A nanobody against ATP synthase subunit delta

The target is the delta subunit of ATP synthase from Myxococcota. The site is a largely helical surface that combines nonpolar side chains with several charged and polar ones.

Target sequence: MPAGSIARRYARALMSIGVEDGTYEALGRQVGVLAGAMKTSDELTQTLSNPAFPRADRRRILSALLERIGASKTVENFVLLLLDRERMGVLPDIARELDRMIDERTGRISAEVVSAQPLNEAQTARIKETLEKISGKQVQLSKREDPELLGGVVAKLGDVVYDGSLRTQLNQMRESLVG

Starting nanobody (VHH) sequence: QVQLVESGGGLVQPGGSLRLSCVASGFTSLSFLLSEMGWFRQAPGKEREGLSRILIFSEDYTSYSDSVKGRFTISRDNAKNTVYLQMNSLKPEDTAVYYCARLSILPPPTAEYDYWGQGTQVTVSS

In silico complex, binder last:
């Protein structure tokens, strides 16, 4: 079964619980913290995902992380179920799917902007406003600097990538708008 | 042999800035990731004061004492096993020896920080 299909099923189950009790945004944040740690640490990912490591040790590490972020019992039970099913490797995908479901329910969309140089407040606001006009949604903008980018910016809005200079992006956005 | 080494201290005038570094050596990448790092200071004749803490595995989990909130910023660079304390708007009462310390987030839940640096002197004087 493809990892994306499994991830969506797990995310849907957790989202359903969170919608019922009104906690889905908190569940998303907590799952996201763990997923983020795994994405930035190959050693953590291998430790939690590799069945060659003793399960008791993996559970101890996972429980310590969950305790320190103040994870709810729901998140704790969910993640420990993943560990027991040998599905920890899917957690980053689950987090991404869950974020998409939360964004859809709340009328928000995630965007990432990568630039060669730091963006000032005016540039950031202009990009965010333009992306909100394109999507019709409230944009959650994250910024990343990549000095190896050869000028301009790259923006990702949901699954759509806009690359090129800021000027090119603005021109494309103007041409796509009605009125 | 685990060590924490602070650097970046010195003499600065009131209103000035300093950036302290704490380099952790002897930790595996995972051991460092599973840490809470803290900054502390101790002025002559006073008790050691906790200033700031950070969970290494997530930069979103920081805290500050009221005495430094808004002026000091803790951060980390996991690639270098290093924690920083950016100190702005320094005052004479910030004069102290500054220490970094490490706490494992893994049980058993015991006493406090298990490794301490040797300290770096910060002096704020006109």
């Amino acid at each position: 079964m493809p990892a994306g299909s499994i991830a969506r099923r797990y995310a849907r189950a957790l989202m359903s619980i969170g919608v019922e009790d009104g906690t889905y945004e908190a569940l998303g944040r907590q799952v996201g913290v763990l997923a983020g740690a795994m994405k930035t640490s190959d050693e953590l990912t291998q430790t939690l995902s590799n069945p060659a490591f003793p399960r008791a040790d993996r559970r101890r590490i996972l429980s310590a992380l969950l305790e320190r972020i103040g994870a709810s019992k729901t998140v704790e039970n969910f993640v420990l179920l993943l560990l027991d099913r040998e599905r920890m490797g899917v957690l980053p995908d689950i987090a991404r799917e869950l974020d998409r479901m939360i964004d859809e329910r709340t009328g928000r969309i995630s965007a990432e902007v990568v630039s060669a140089q730091p963006l000032n407040e005016a540039q950031t606001a202009r990009i965010k406003e333009t992306l909100e006009k394109i999507s019709g949604k409230q944009v959650q903008l994250s910024k990343r600097e990549d000095p190896e980018l050869l000028g301009g910016v790259v923006a990702k809005l949901g699954d759509v990538v806009y690359d090129g200079s800021l000027r090119t992006q603005l021109n494309q956005m103007r041409e796509s708008l009605v009125g | 042999q685990v060590q924490l080494v602070e650097s970046g201290g010195g003499l600065v005038q009131p209103g000035g800035s300093l950036r302290l570094s704490c380099v952790a050596s002897g930790f595996t990448s995972l051991s460092f990731l599973l840490s809470e790092m803290g900054w502390f200071r101790q002025a002559p004749g006073k008790e050691r004061e906790g200033l700031s803490r950070i969970l290494i595995f997530s930069e979103d989990y920081t805290s500050y004492s009221d005495s430094v909130k808004g002026r000091f910023t803790i951060s980390r660079d996991n690639a270098k096993n290093t924690v920083y304390l950016q100190m702005n708007s320094l005052k004479p009462e910030d004069t102290a020896v500054y220490y970094c310390a490490r706490l494992s987030i893994l049980p058993p839940p015991t006493a406090e920080y298990d490794y301490w640096g040797q300290g770096t002197q910060v002096t704020v004087s006109s």

Residues are numbered sequentially along each chain, not by an antibody scheme. The target's nonpolar patch includes Val33, Ala37, Leu44, Ile61, Ala64, Leu65 and Ile69, with charge supplied by Glu43, Arg60 and Arg68. All three complementarity-determining loops of the binder (CDR1 to CDR3) reach the site. Every structure and binding outcome here is a computer model's prediction, not a measurement. Mutations are always in the binder, and each mutant is made from and compared with the baseline, the best design up to that point.

1. Tyr61→Trp enlarges a CDR2 ring that rests on target Val33 and Ile69. The mutant is predicted to bind much more weakly, and the starting design remains the baseline. No reliable bound arrangement emerges, so it is only a conjecture that the indole is too bulky for this spot.

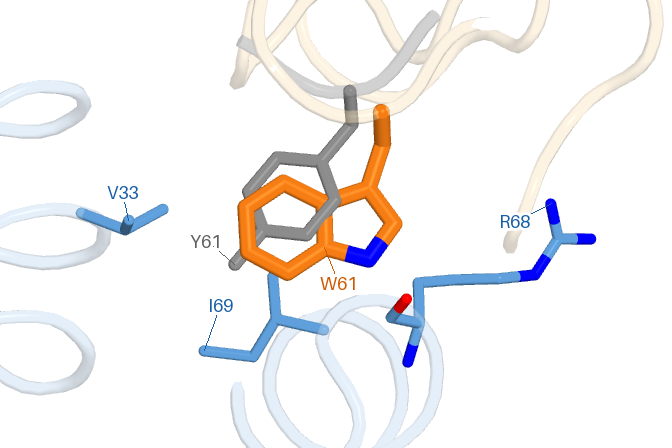
Tyr61→Trp, with the old side chain in gray, the new one in orange, and target Val33, Arg68 and Ile69 in blue. These views use one predicted model apiece and draw its polar contacts as dashes; the text counts only contacts that most of the models share.

2. Pro107→Gly removes a CDR3 proline that lies against target Arg60 and forms a backbone hydrogen bond with it. Predicted binding is tighter, and this mutant becomes the baseline. Gly107 has no lasting contact, but its neighbor Leu106 now makes a backbone hydrogen bond to Arg60. A more flexible loop may settle better against the helix.

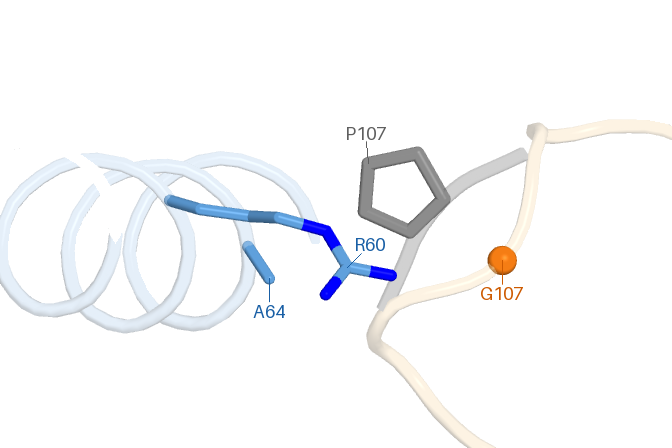
Pro107→Gly beside target Arg60 and Ala64.

3. Ser58→Ala takes the hydroxyl from a CDR2 residue that only grazes target Val33. The mutant is predicted to bind more tightly, so Ala58 joins Gly107 in the baseline. The alanine lightly brushes both Val33 and Ile69 of the target. A methyl group probably suits these nonpolar neighbors better than a hydroxyl, which prefers water or a hydrogen-bonding partner.

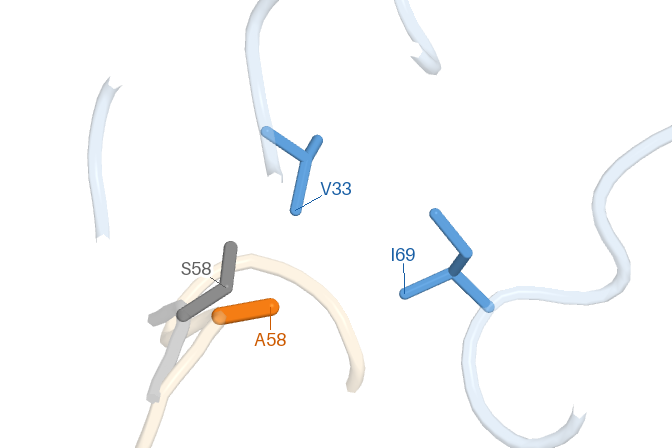
Ser58→Ala with target Val33 and Ile69.

4. Leu55→Trp puts a large aromatic group where a CDR2 leucine leans on target Arg68. Much weaker binding is predicted, and leucine stays. Tryptophan meets the same arginine, so the contacts do not explain the loss, although crowding is possible.

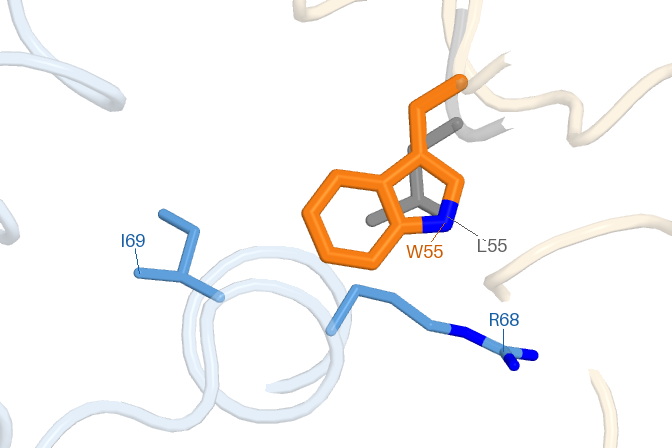
Leu55→Trp near target Arg68 and Ile69.

5. Leu30→Lys gives a positive charge to a CDR1 position that sits against target Glu43 and Leu44. This mutant is predicted to bind far more weakly and is set aside. The model cannot place it on the target with confidence. Lysine could in principle pair with Glu43, but the leucine's nonpolar packing seems to be worth more.

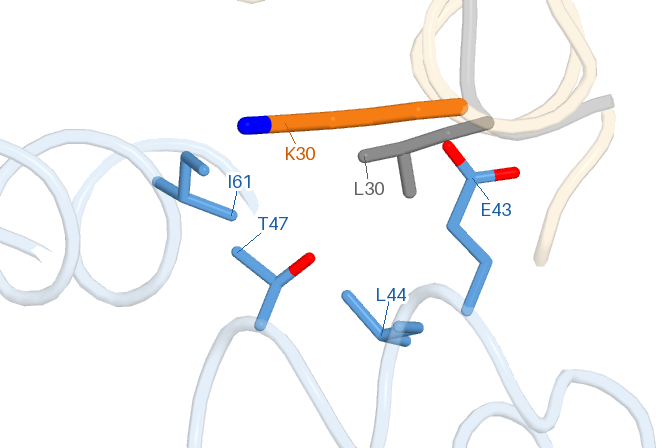
Leu30→Lys, overlaid on the baseline pose, with target Glu43, Leu44, Thr47 and Ile61.

6. Leu103→Asp/Ser104→Lys/Leu106→Ser alters CDR3, where the first two residues skim target Arg68 and Leu106 contacts target Ile61. The combination is predicted to bind more weakly and is not kept. Arg68 gains a salt bridge from Asp103, backbone hydrogen bonds from Lys104 and Gly107, and contact with Pro109, while binder Pro108 reaches target Glu67. However, Ser106 merely brushes target Ala64 and Arg68, and binder Phe57 loses target Val33 and Arg68. The new polar bonds apparently fail to repay the lost packing, though no single mutation can be blamed.

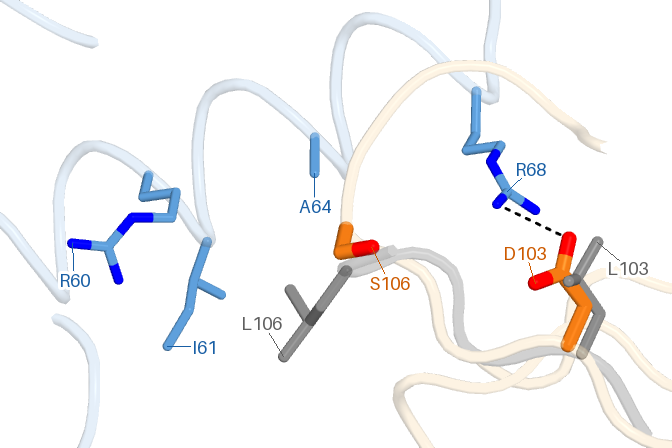
Leu106→Ser and Leu103→Asp with target Arg60, Ile61, Ala64 and Arg68.

7. Ser29→Arg/Leu33→Val/Glu59→Pro spans two loops. In CDR1, Ser29 scarcely reaches target Glu43 and Leu33 rests on target Leu44; in CDR2, Glu59 has no stable contact. The prediction is tighter binding, and all three mutations enter the baseline. Arg29 lies along Glu43 and forms a salt bridge with it, the binder's new Val33 meets target Ser41, and Pro59 finds no steady partner. Binder Phe57 loses touch with target Val33. The salt bridge is a plausible source of the gain, but no mutant isolates it.

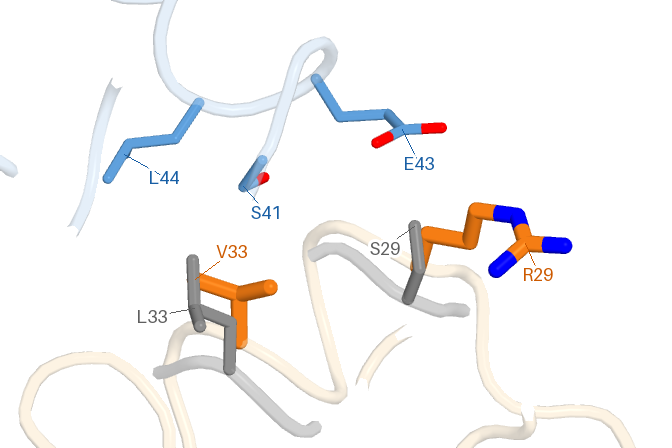
Leu33→Val and Ser29→Arg with target Ser41, Glu43 and Leu44.

8. Phe57→Met substitutes a flexible chain for the CDR2 ring that nestles among target Ala37, Leu65, Arg68 and Ile69. The mutant is predicted to bind much more weakly, leaving the baseline unchanged. Methionine keeps Ala37 and Leu65 and adds target Leu44, but gives up Arg68 and Ile69. Binder Ile105 also loses Leu65. A broad, flat ring seems to span this patch in a way that a nonpolar chain cannot.

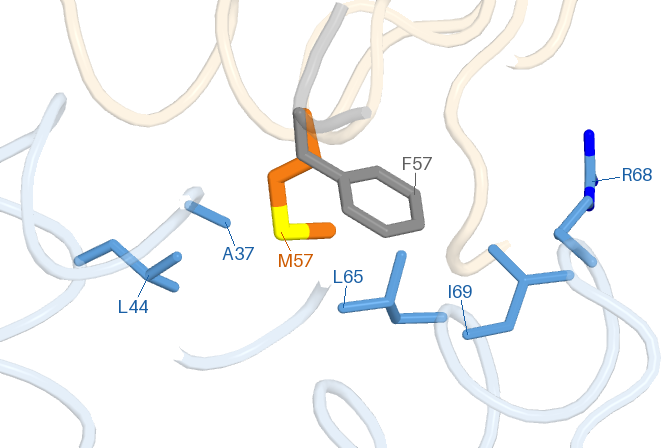
Phe57→Met among target Ala37, Leu44, Leu65, Arg68 and Ile69.

9. Phe57→Tyr adds a hydroxyl to the same ring, amid the same target residues. Binding is predicted to be weaker, though the drop is smaller than with methionine, and phenylalanine is retained. Tyrosine holds on to target Ala37, Leu65 and Ile69 and hydrogen-bonds to the Leu65 backbone, but loses Arg68. The new bond may not cover the cost of that loss and of burying a polar group.

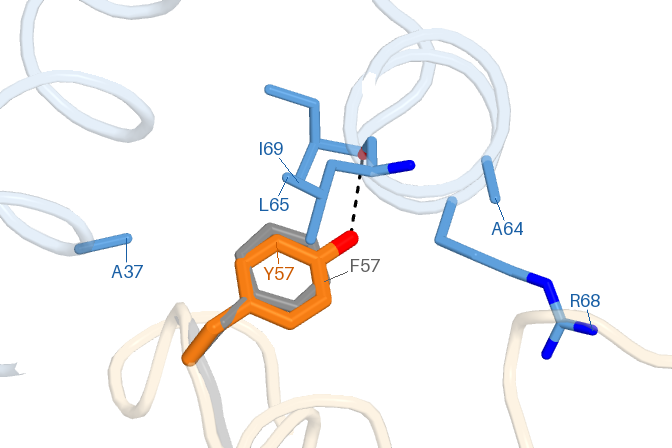
Phe57→Tyr among target Ala37, Ala64, Leu65, Arg68 and Ile69.

10. Ile105→Gln introduces an amide where a CDR3 isoleucine fits against target Ala64, Leu65 and Arg68. Predicted binding falls sharply, and the mutation is dropped. The modelled complex is too uncertain to assign contacts. A polar side chain is probably a poor match for a surface formed by alanine, leucine and the hydrocarbon stem of arginine.

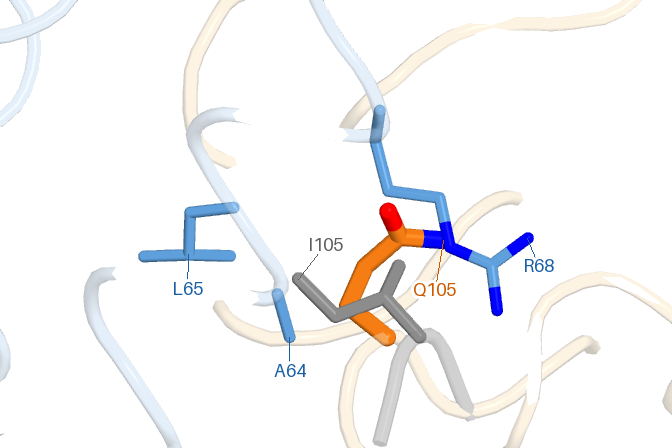
Ile105→Gln with target Ala64, Leu65 and Arg68.

11. Glu36→Trp replaces the CDR1 carboxylate that forms a salt bridge with target Arg68. The mutant is predicted to bind far more weakly, so Glu36 stays. Tryptophan makes only glancing contact with the arginine, while binder Tyr61 gains a hydrogen bond to the backbone of target Ile69. Loss of the charge pair is the likely cause, although the added bulk may contribute.

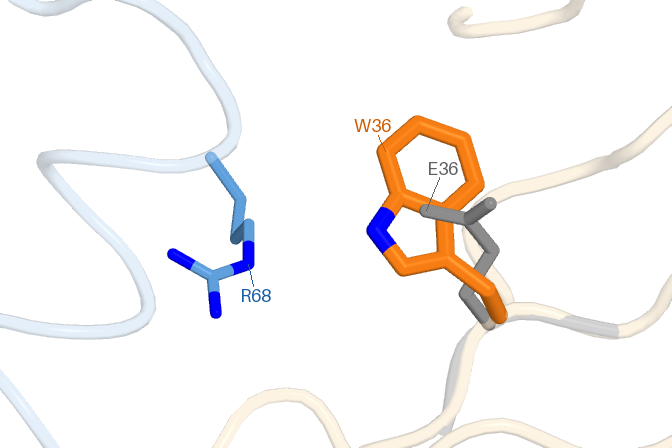
Glu36→Trp beside target Arg68.

12. Tyr61→Thr/Ser104→Asp/Pro108→Asp changes the ring that covers target Val33 and Ile69, along with two CDR3 residues at the fringe of target Arg68. The model predicts much weaker binding, and none of the three is carried forward. Thr61 and Asp108 make no lasting contact, Asp104 still only grazes Arg68, and binder Ile105 slips off target Leu65. The added acids form no salt bridge. Losing the tyrosine may matter, but its effect cannot be separated from theirs.

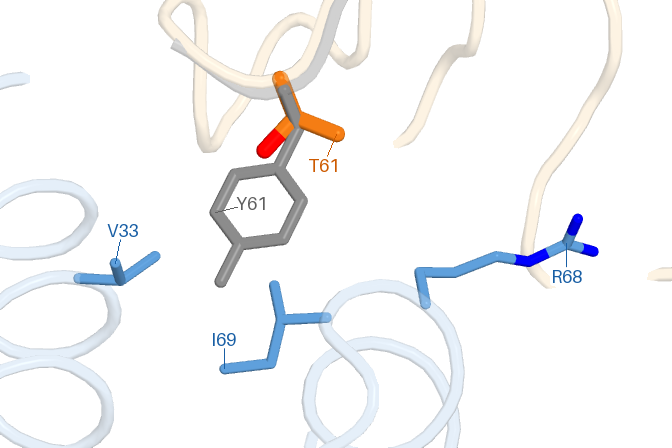
Tyr61→Thr with target Val33, Arg68 and Ile69.

13. Leu30→Glu places an acid at a position that now contacts target Glu43, Leu44 and Thr47. This mutant is predicted to bind much more weakly and is discarded. Glu30 still lies against Glu43 and Leu44, which brings two negative charges together. Binder Phe57 regains target Val33, but Tyr61 loses it, and binder Arg29 and Val33 no longer pack against Glu43 and Ser41, respectively. Repulsion probably unsettles this region; taken with the lysine result, the loss suggests that neither charge can stand in for leucine.

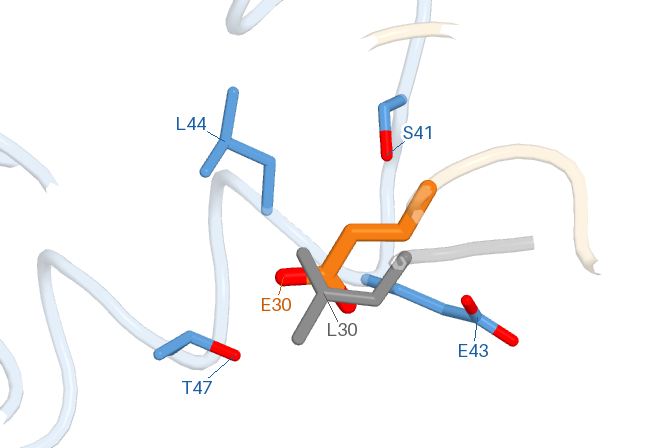
Leu30→Glu with target Ser41, Glu43, Leu44 and Thr47.

14. Leu30→Lys/Tyr61→Met/Ile105→Glu changes one residue in each loop. Leu30 meets target Glu43, Leu44 and Thr47, Tyr61 meets target Val33 and Ile69, and Ile105 meets target Ala64, Leu65 and Arg68. Far weaker binding is predicted, and the baseline stands. There is no dependable structure to interpret. Lys30 alone is damaging in mutant 5 and could be enough here, so the roles of the other two mutations remain unknown.

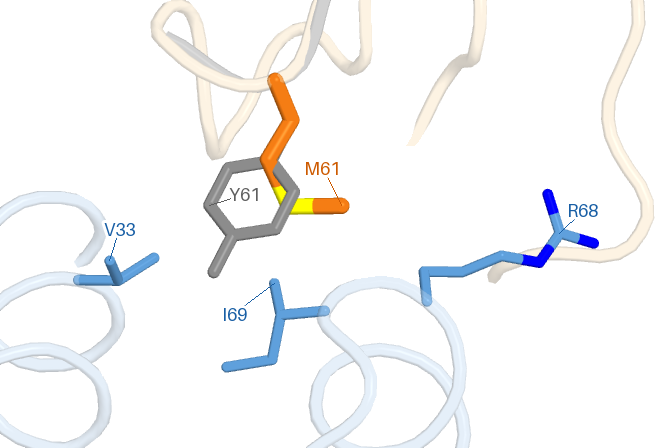
Tyr61→Met, overlaid on the baseline pose, with target Val33, Arg68 and Ile69.

15. Phe57→Arg brings a positive charge to the position surrounded by target Ala37, Leu65, Arg68 and Ile69. The mutant is predicted to bind much more weakly and is not adopted. The model finds no convincing way to seat it. Arginine would presumably have to shed water in a mostly nonpolar setting, close to the like charge of Arg68.

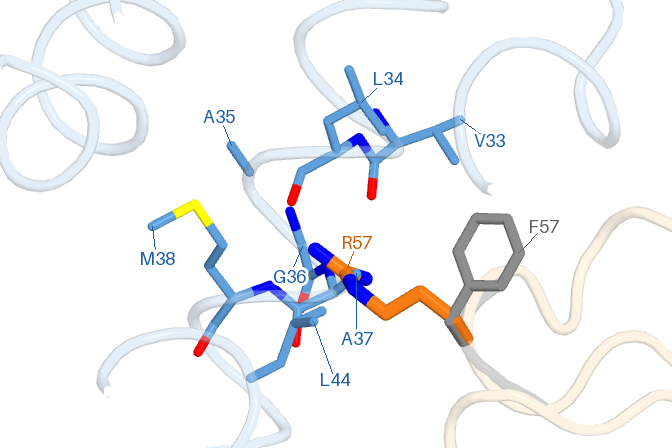
Phe57→Arg, overlaid on the baseline pose, with target Val33 through Met38 and Leu44.

16. Phe57→Leu offers those same target residues a smaller, branched hydrocarbon. Predicted binding is much weaker, and the ring stays. Like methionine, leucine touches target Ala37, Leu44 and Leu65 but misses Arg68 and Ile69. Binder Leu30 also loses Leu44. The shared pattern suggests that this position needs aromatic shape as well as hydrophobicity.

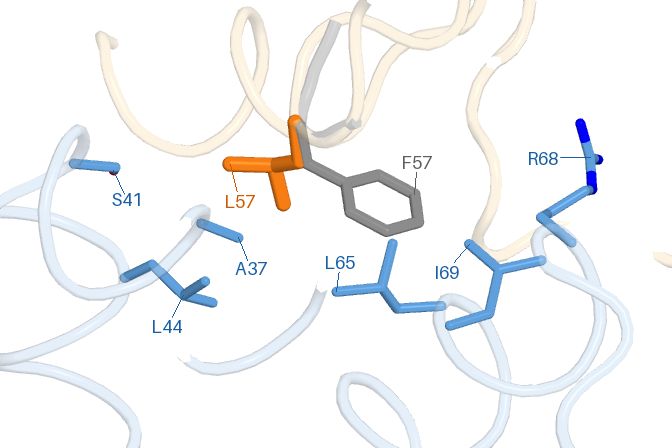
Phe57→Leu among target Ala37, Ser41, Leu44, Leu65, Arg68 and Ile69.

17. Ile105→Asp sets a short acid where isoleucine contacts target Ala64, Leu65 and Arg68. The mutant is predicted to bind far more weakly, and isoleucine is kept. Its placement on the target is uncertain. Since neutral glutamine also fares badly, the likely problem is lost nonpolar contact, which a nearby arginine does not make up for.

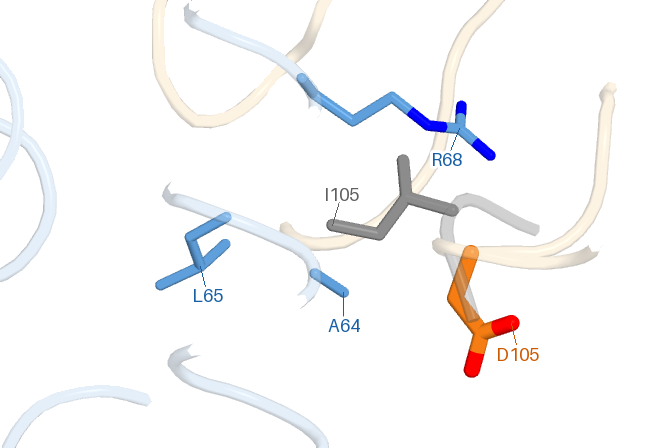
Ile105→Asp, overlaid on the baseline pose, with target Ala64, Leu65 and Arg68.

18. Leu106→Trp enlarges the CDR3 residue that rests on target Ile61 and makes a backbone hydrogen bond to target Arg60. The prediction is much weaker binding, so leucine remains. Tryptophan lies against both Arg60 and Ile61, but the hydrogen bond is gone. Making room for the indole may pull the backbone out of position.

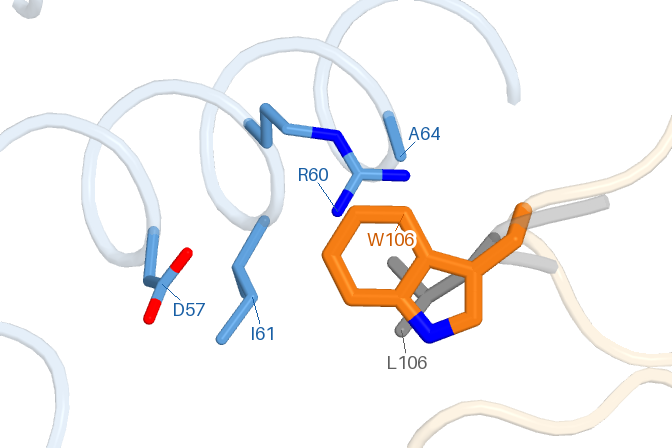
Leu106→Trp with target Asp57, Arg60, Ile61 and Ala64.

The best design overall is mutant 7, which carries Ser29→Arg/Leu33→Val/Ser58→Ala/Glu59→Pro/Pro107→Gly. It is predicted to bind much more tightly than the starting nanobody, and its interface is modelled with confidence.

Final sequence: QVQLVESGGGLVQPGGSLRLSCVASGFTRLSFVLSEMGWFRQAPGKEREGLSRILIFAPDYTSYSDSVKGRFTISRDNAKNTVYLQMNSLKPEDTAVYYCARLSILGPPTAEYDYWGQGTQVTVSS

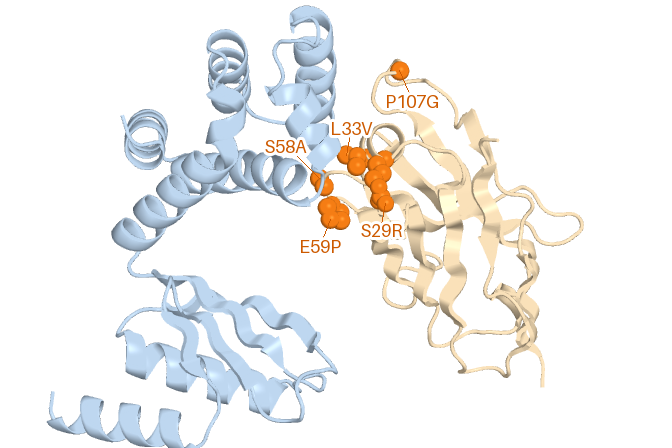
The whole final complex, with the target in pale blue, the binder in pale orange, and the side chains that differ from the start as orange spheres.

Against this target, the predictions favor a closely fitted nonpolar core. Binder Phe57 covers target Ala37, Leu65, Arg68 and Ile69, where a plain aromatic ring outperforms every substitute tried. Ile105 supplies a branched hydrocarbon for target Ala64 and Leu65, as Leu30 does for target Leu44, and Tyr61 covers target Val33 and Ile69. Leu34 and Leu106 meet target Ile61, and Leu55 lies along target Arg68.

Around that core, the favored design pairs an acid at binder position 36 with target Arg68, and Arg29 with target Glu43, although the second pair is untested on its own. Hydrogen bonds link the Leu106 backbone to target Arg60 and framework Asn78 to the backbone of target Thr40. Small residues are preferred at the binder's margins, with alanine at 58 and glycine at 107. The predictions argue against charge at binder positions 30 and 57, polar or acidic side chains at 105, and tryptophan at 36, 55, 61 or 106. They also disfavor new polar bonds that come at the expense of existing packing.